# Working through a nanobody interface with a putative DNA binding protein

The target, a putative DNA binding protein: MKYSRQEVARRIREARIARRMSQKALGDLVDMNSTAICRTETGQRTVTLEQAAAIAEVLGIDFGQLLGHSTDEILTPAGELRIMADRLLVIADVLDAATRTDTEESQP

The starting nanobody: QVQLVESGGGLVRTGGSLRLSCAASGSDSSIKMAKWYRQAPGLQREWIATILSNGRTAYASSVEGRFTGSRENEETVYLYLNNLEPEDTAVYYCEVAAGRYRRPYWGQGTQVTVSS

Predicted starting complex, target first:
């Protein structure tokens, strides 16, 4: 299992730099300001699944590759299951962050 | 199946303007995202602009303020090239993600030549 918030953050940064795209440019495309992109790329900010998918599409990288899976792994049944498991972990991480925020702001 | 055609290139003097067009046709040809690239002889292909179906755009620093992307309709996007310089001489390519599955398509490119 290769999911890690810090590794996803690093892969986003590397892919953006490889395409010579500024943090502002990426943010303009995915509706995040440049500070939010910077914090995402340092692992200080959790992105939603939708934000992660938008970032991957804009940068032209496969979502499985963003999560750290190789092309060989992506193309096998076991590899597909591992990618699905990592997607579930991303959702769980997002839900944990959202629950903490909701608990602090939305508690009746 | 989507067919993609770039057009609008040509020869222009320094300071001139051109409008490049990227048109998709075929079944399920709605453009969800368009990317513009350019490649000068002997250099690597350079990303220069992205236009999303929701109207969001972004530009490489080398062209920001001079180039403007816009969406004409679901199957056509434009790239307006203003204040052109000889360094802008290149073949300009459009890559689109089209249809409900956002499949990638590329055109053959259109030549832009800027004379001194």
């Amino acid at each position: 299992m290769k999911y890690s918030r810090q590794e996803v953050a690093r892969r986003i940064r590397e892919a953006r730099i490889a395409r010579r795209m500024s943090q502002k440019a990426l943010g303009d495309l995915v509706d995040m300001n440049s500070t939010a992109i910077c914090r995402t790329e340092t692992g200080q900010r959790t992105v939603t699944l939708e934000q992660a998918a938008a970032i991957a599409e804009v940068l032209g990288i496969d979502f499985g590759q963003l999560l750290g899976h190789s092309t060989d792994e992506i193309l096998t049944p076991a590899g597909e299951l591992r990618i699905m498991a990592d997607r579930l972990l991303v959702i769980a991480d997002v839900l944990d962050a959202a629950t903490r925020t909701d608990t602090e702001e939305s508690q009746p | 199946q989507v067919q993609l055609v770039e057009s609008g290139g040509g020869l222009v003097r320094t300071g001139g303007s051109l409008r490049l067009s990227c048109a998709a046709s075929g079944s399920d040809s709605s453009i969800k995202m368009a990317k513009w690239y350019r490649q000068a002889p002997g250099l690597q292909r350079e990303w220069i602009a992205t236009i999303l179906s929701n109207g969001r755009t972004a530009y490489a620093s080398s062209v920001e303020g001079r180039f403007t992307g816009s969406r004409e309709n679901e199957e056509t996007v434009y790239l307006y090239l203003n204040n052109l310089e000889p360094e802008d001489t290149a073949v300009y390519y459009c890559e689109v993600a089209a249809g409900r599955y956002r499949r990638p398509y590329w055109g053959q490119g259109t030549q832009v030549t800027v004379s001194s």

The binder initially meets two neighbouring patches. On one, its CDR2 residues T50, L52, R56 and A58 surround the target's helical residue L29, while framework residue W47 rests on the target's M21. On the other, binder residues M33 and K35 of CDR1 and R102 of CDR3 meet the target's E57 and V58, on another helix.

Numbering runs sequentially along each chain, without an antibody scheme. All structures and outcomes here are computed, and none is confirmed by experiment. Each step mutates the best design so far and is compared with it.

## CDR2 and the helix bearing A25 and L29

Problem 1. Does A to D at position 58 reduce the binder's predicted affinity?

Solution. Yes, sharply. The binder's A58 packs against the target's A25 and L29, whereas the variant has no reliable pose. A larger, charged side chain probably fits poorly against these nonpolar residues.

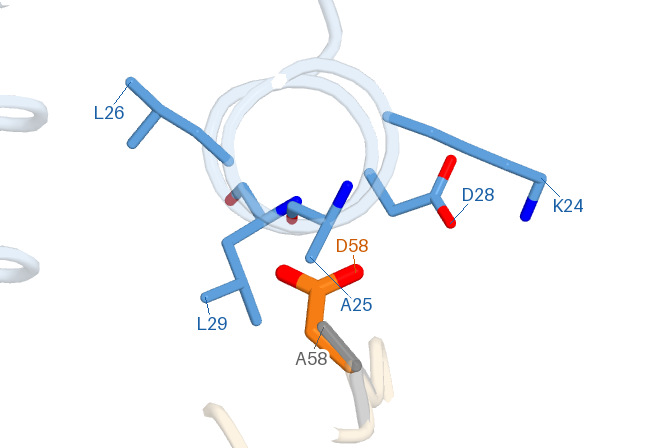
A to D at position 58, overlaid on the earlier pose, with the old side chain gray, the new one orange and target residues, including A25 and L29, blue. Dashes in these pictures mark polar contacts in a single prediction; the text counts only contacts that most of the models share.

Problem 2. Is a variant with L to Y at position 52 and R to G at position 56 predicted to bind more strongly?

Solution. No, it appears to bind far more weakly, and its placement is uncertain. Both original residues touch the target's L29. R56 also hydrogen-bonds to the target's D28 backbone and forms a salt bridge with D31, which glycine cannot reproduce. Either mutation could be responsible.

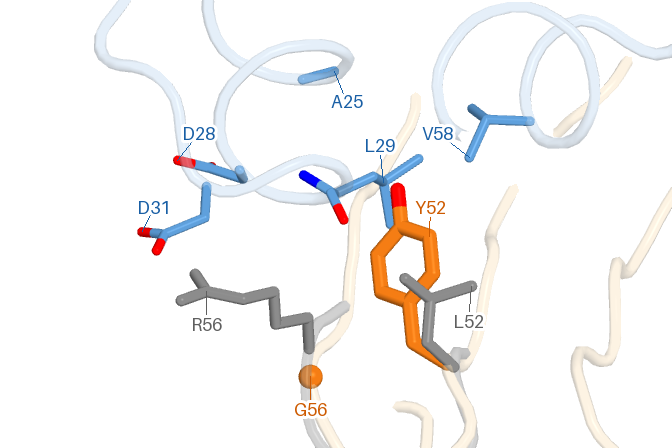
Y52 and G56 overlaid on the earlier pose, near target D28, L29 and D31.

Problem 3. Would L to P at position 52, with Y to V at position 59, be a predicted gain or loss?

Solution. A large loss, with no convincing pose. Proline shortens the side chain facing the target's L29 and constrains the backbone. The binder's Y59 only grazes the target's A25, but its replacement may contribute too.

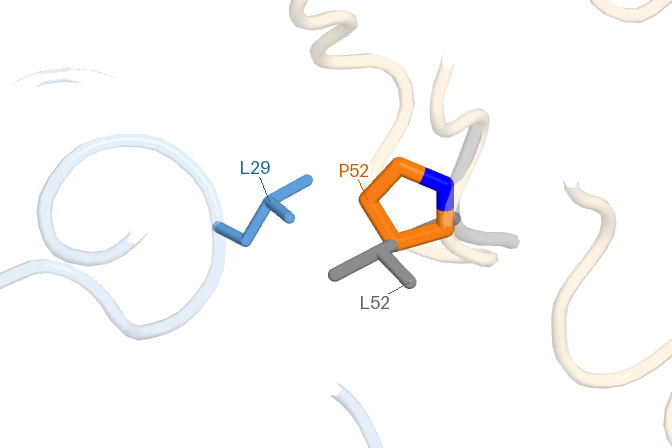
L to P at position 52, overlaid on the earlier pose beside target L29.

Problem 4. Were the binder to carry R to G at position 56 and A to Y at position 58, how would it fare?

Solution. Likely far worse, and the model cannot place it reliably. The arginine's polar contacts are removed, while a bulky ring may crowd the target's A25 and L29. The two effects cannot be separated.

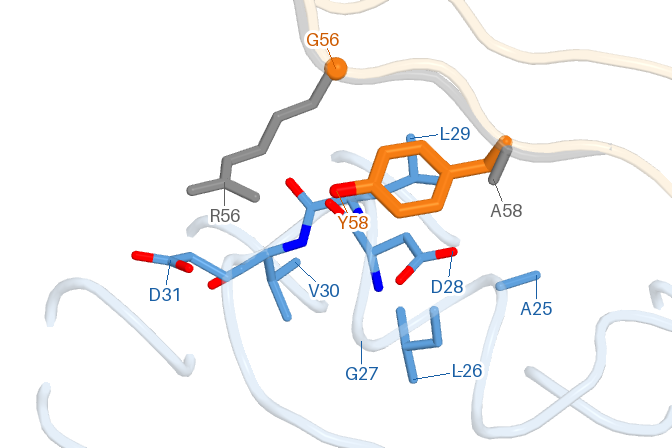
G56 and Y58 overlaid on the earlier pose, along target residues A25 to D31.

Problem 5. Do L to A at position 52 and R to Q at position 102 reduce predicted affinity?

Solution. Yes, greatly, leaving no dependable pose. Alanine offers less surface to the target's L29, and neutral glutamine cannot keep R102's salt bridge with the target's E57. Either change may matter.

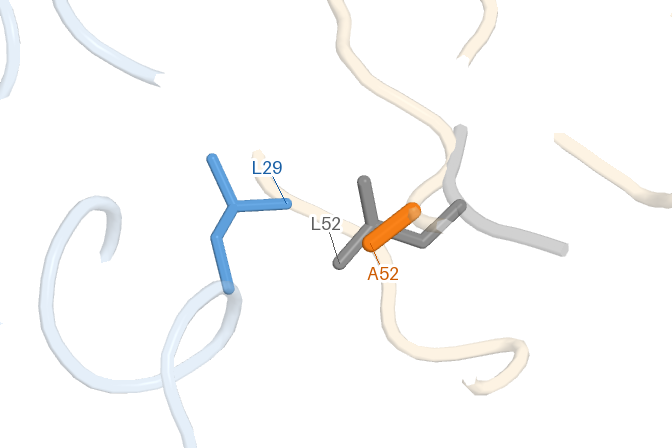
L to A at position 52, beside target L29.

Problem 6. Is the variant with Y to K at position 59 predicted to bind more strongly?

Solution. No, it appears to bind more weakly. Lysine, like tyrosine, only brushes the target's A25, yet the pose shifts and the binder's K35 loses its hydrogen bond to the target's V58 backbone. The local contacts do not explain the shift.

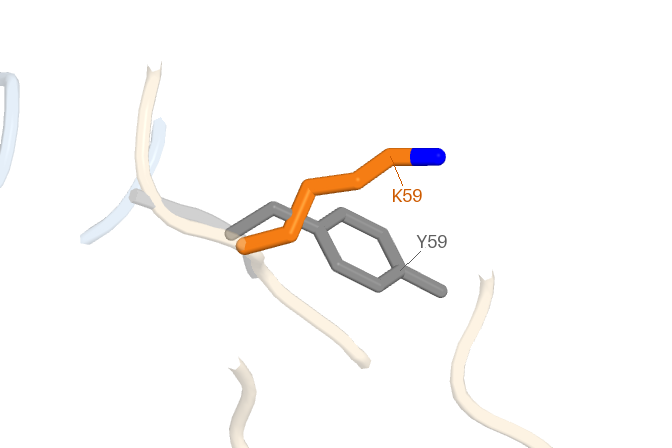
Y to K at position 59, with the old binder overlaid on the new pose and no target residue near enough to draw.

Problem 7. Would A to L at position 58, with Y to F at position 59, be a gain or a loss?

Solution. A large predicted loss, without a trustworthy pose. Leucine matches the greasy character of the target's A25 and L29, so its size is a plausible problem, although losing the tyrosine hydroxyl could also count.

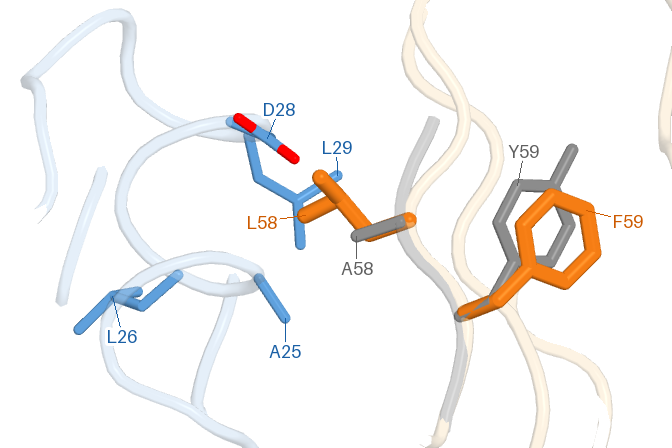
L58 and F59 overlaid on the earlier pose, near target A25 and L29.

## Contacts around D28, L29 and V58

Problem 8. How would a binder with K to Y at position 35 and R to W at position 56 fare?

Solution. Likely far worse, with its position unresolved. K35 and R56 donate hydrogen bonds to the target's backbone at V58 and D28, respectively. Stiff aromatic side chains may be unable to reach the same oxygens, though neither mutation is tested alone.

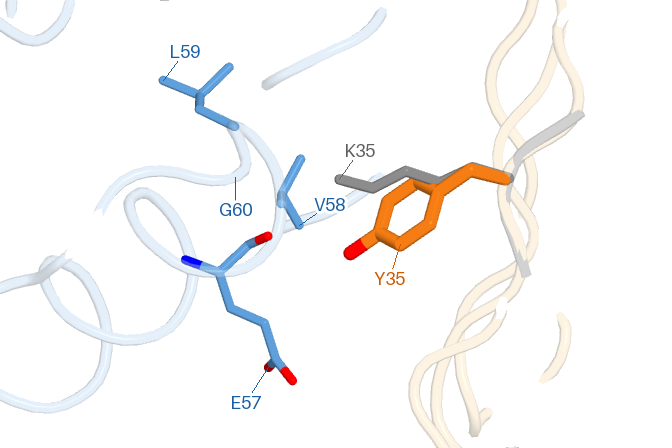
K to Y at position 35, overlaid on the earlier pose near target E57 and V58.

Problem 9. Does L to F at position 52 reduce predicted affinity?

Solution. Yes, severely, and no reliable pose emerges. Phenylalanine is hydrophobic like leucine, so this single mutation suggests that shape matters against the target's L29. A broad, flat ring may not fit.

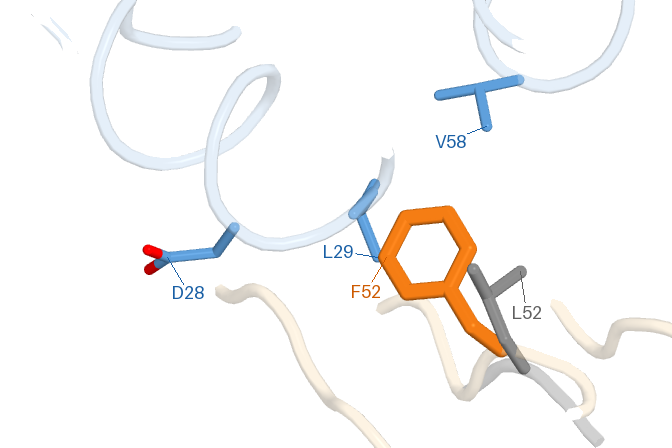
L to F at position 52, overlaid on the earlier pose near target D28, L29 and V58.

Problem 10. Is the variant with R to S at position 56 predicted to bind more strongly?

Solution. No, it appears far weaker and cannot be placed with confidence. Serine lacks the length and charge with which arginine covers the target's L29 and engages D28 and D31. This isolates the position's importance, and the starting design remains the best design so far.

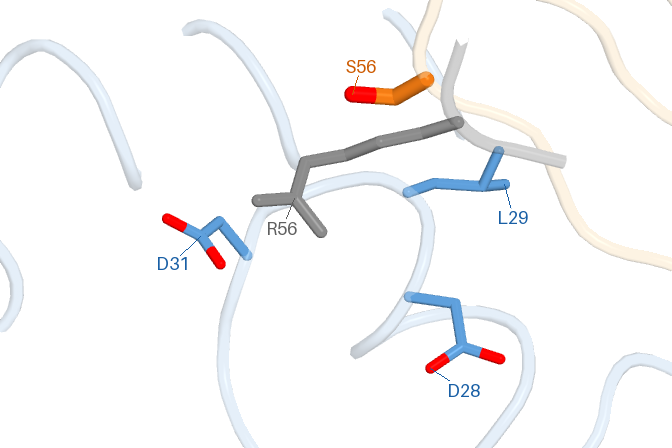
R to S at position 56, near target D28, L29 and D31.

## CDR2 packing and the CDR3 loop

Problem 11. Would L to I at position 52, with Y to F at position 101, be a gain or a loss?

Solution. A predicted gain, and both mutations are kept. Isoleucine preserves leucine's size and its packing on the target's L29. Neither aromatic residue at 101 touches the target consistently. The binder's K35 trades its hydrogen bond to the target's V58 for packing against it. These contacts do not reveal which mutation helps.

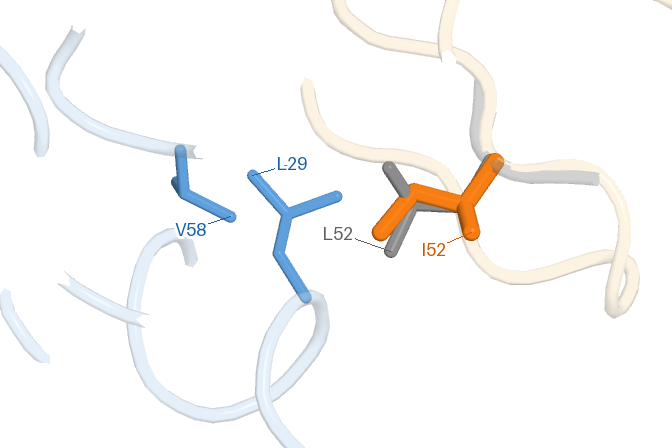
L to I at position 52, beside target L29 and V58.

Problem 12. Were the binder to carry A to G at position 58 and R to E at position 103, how would it fare?

Solution. Likely better, so both carry forward. G58 makes only glancing contact with the target's A25 and L29, and position 103 has no stable contact before or after. The target's R19 gains a hydrogen bond from the binder's Y37 and packing from W47. Removing a methyl group may let the binder settle differently, but the charge reversal could also contribute.

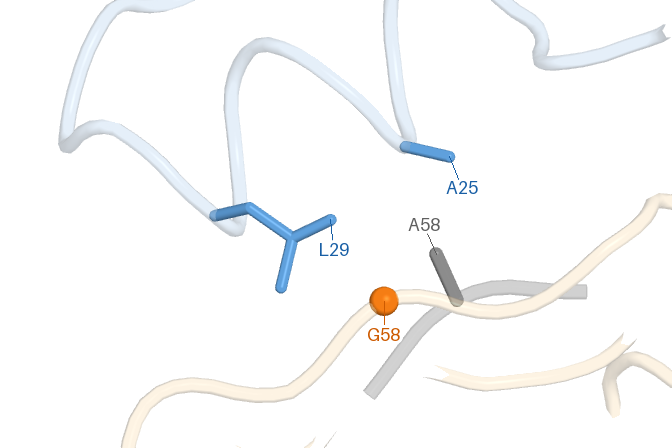
A to G at position 58, facing target A25 and L29.

## The patches at E57 and L29

Problem 13. Does M to N at position 33 reduce predicted affinity?

Solution. Yes, greatly. Methionine packs on the target's E57 and V58, while asparagine hydrogen-bonds to E57 and leaves V58. The binder's K35 loses its E57 backbone bond and V58 packing, and Y37 releases R19. New CDR3 contacts with the target's D62 and T71 do not compensate, suggesting that nonpolar cover over V58 matters more.

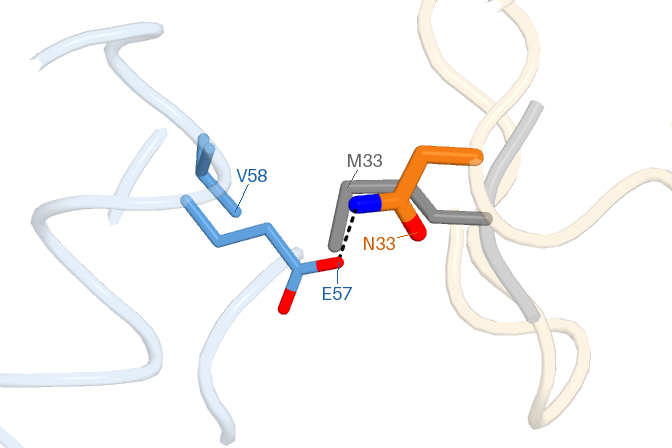
M to N at position 33, beside target E57 and V58.

Problem 14. Is a variant with I to S at position 52 and R to H at position 102 predicted to bind more strongly?

Solution. No, it appears to bind far more weakly. Small, polar serine scarcely reaches the target's L29, and histidine gives up the salt bridge to its E57. The binder's W47 also leaves the target's R19. Both patches suffer, so neither mutation takes sole blame.

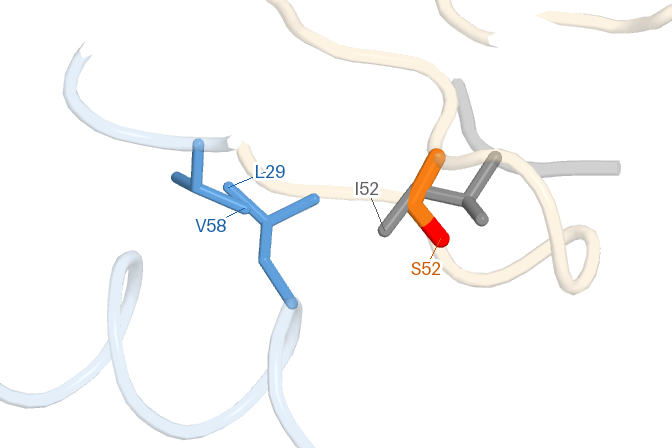
I to S at position 52, near target L29 and V58.

Problem 15. Would G to T at position 58 be a gain or a loss?

Solution. A large predicted loss, with no credible pose. Threonine puts a branched side chain where glycine just skims the target's A25 and L29. Every residue larger than alanine tried here accompanies a loss, which suggests limited room.

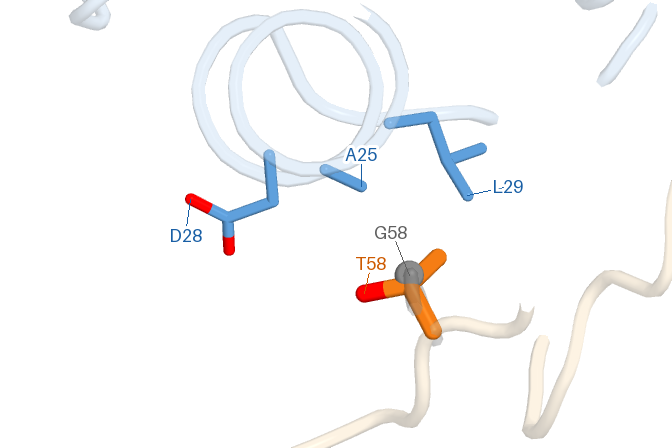
G to T at position 58, overlaid on the earlier pose near target A25, D28 and L29.

Problem 16. Were the binder to carry K to Y at position 32, how would it fare?

Solution. Likely better, and the mutation stays. Lysine has no lasting target contact, whereas tyrosine both packs against and hydrogen-bonds to the target's E57, which plausibly explains the gain. The binder's R100 replaces R102 as E57's salt-bridge partner, K35 regains its bond to the target's V58 backbone, and F101 reaches the target's A53. W47 loses its packing on the target's R19.

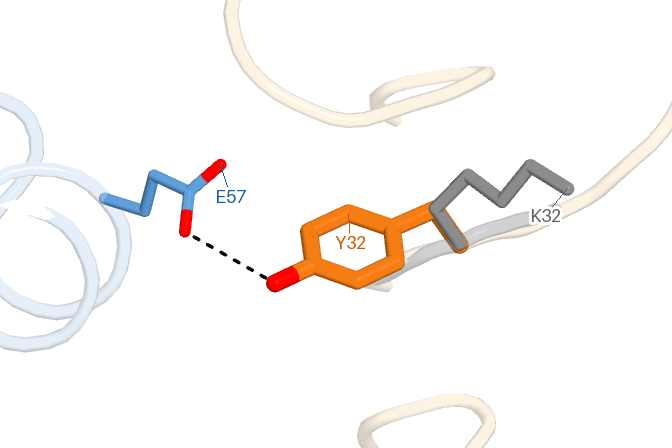
K to Y at position 32, beside target E57.

## What the target wants from a binder

The best design overall comes from step 16 and carries Y32, I52, G58, F101 and E103. It is predicted to bind far better than the start, with a confidently modelled interface.

Its sequence: QVQLVESGGGLVRTGGSLRLSCAASGSDSSIYMAKWYRQAPGLQREWIATIISNGRTGYASSVEGRFTGSRENEETVYLYLNNLEPEDTAVYYCEVAAGRFREPYWGQGTQVTVSS

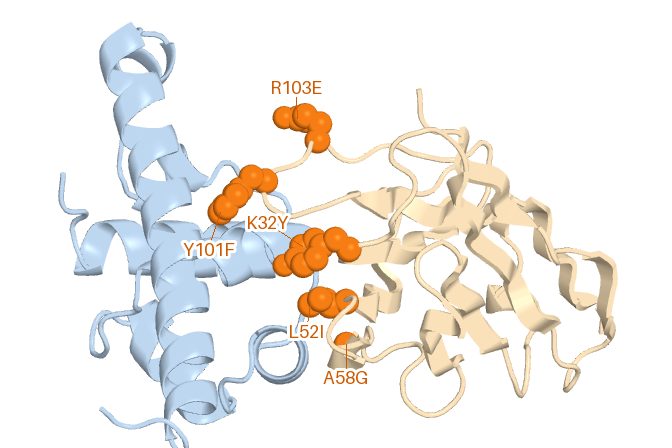
The final complex, with the target pale blue, the binder pale orange and side chains that differ from the start as orange spheres.

Around the target's L29, the predictions favor a medium aliphatic side chain at binder position 52, arginine at 56 to reach the target's D28 and D31, and glycine or alanine at 58. Around the target's E57 and V58, they favor tyrosine at 32 and methionine at 33, with K35 bonding to the backbone and a CDR3 arginine supplying a salt bridge.

Other contacts complete the modelled interface, though their individual contributions are untested. The binder's F101 packs on the target's A53, F63, R87 and V90. Its W47 covers the target's M21 and A25, T50 meets L29, and E64 pairs with K24.

The predictions argue against bulk at 58, rings or small side chains at 52, replacing the arginine at 56, asparagine at 33 and lysine at 59.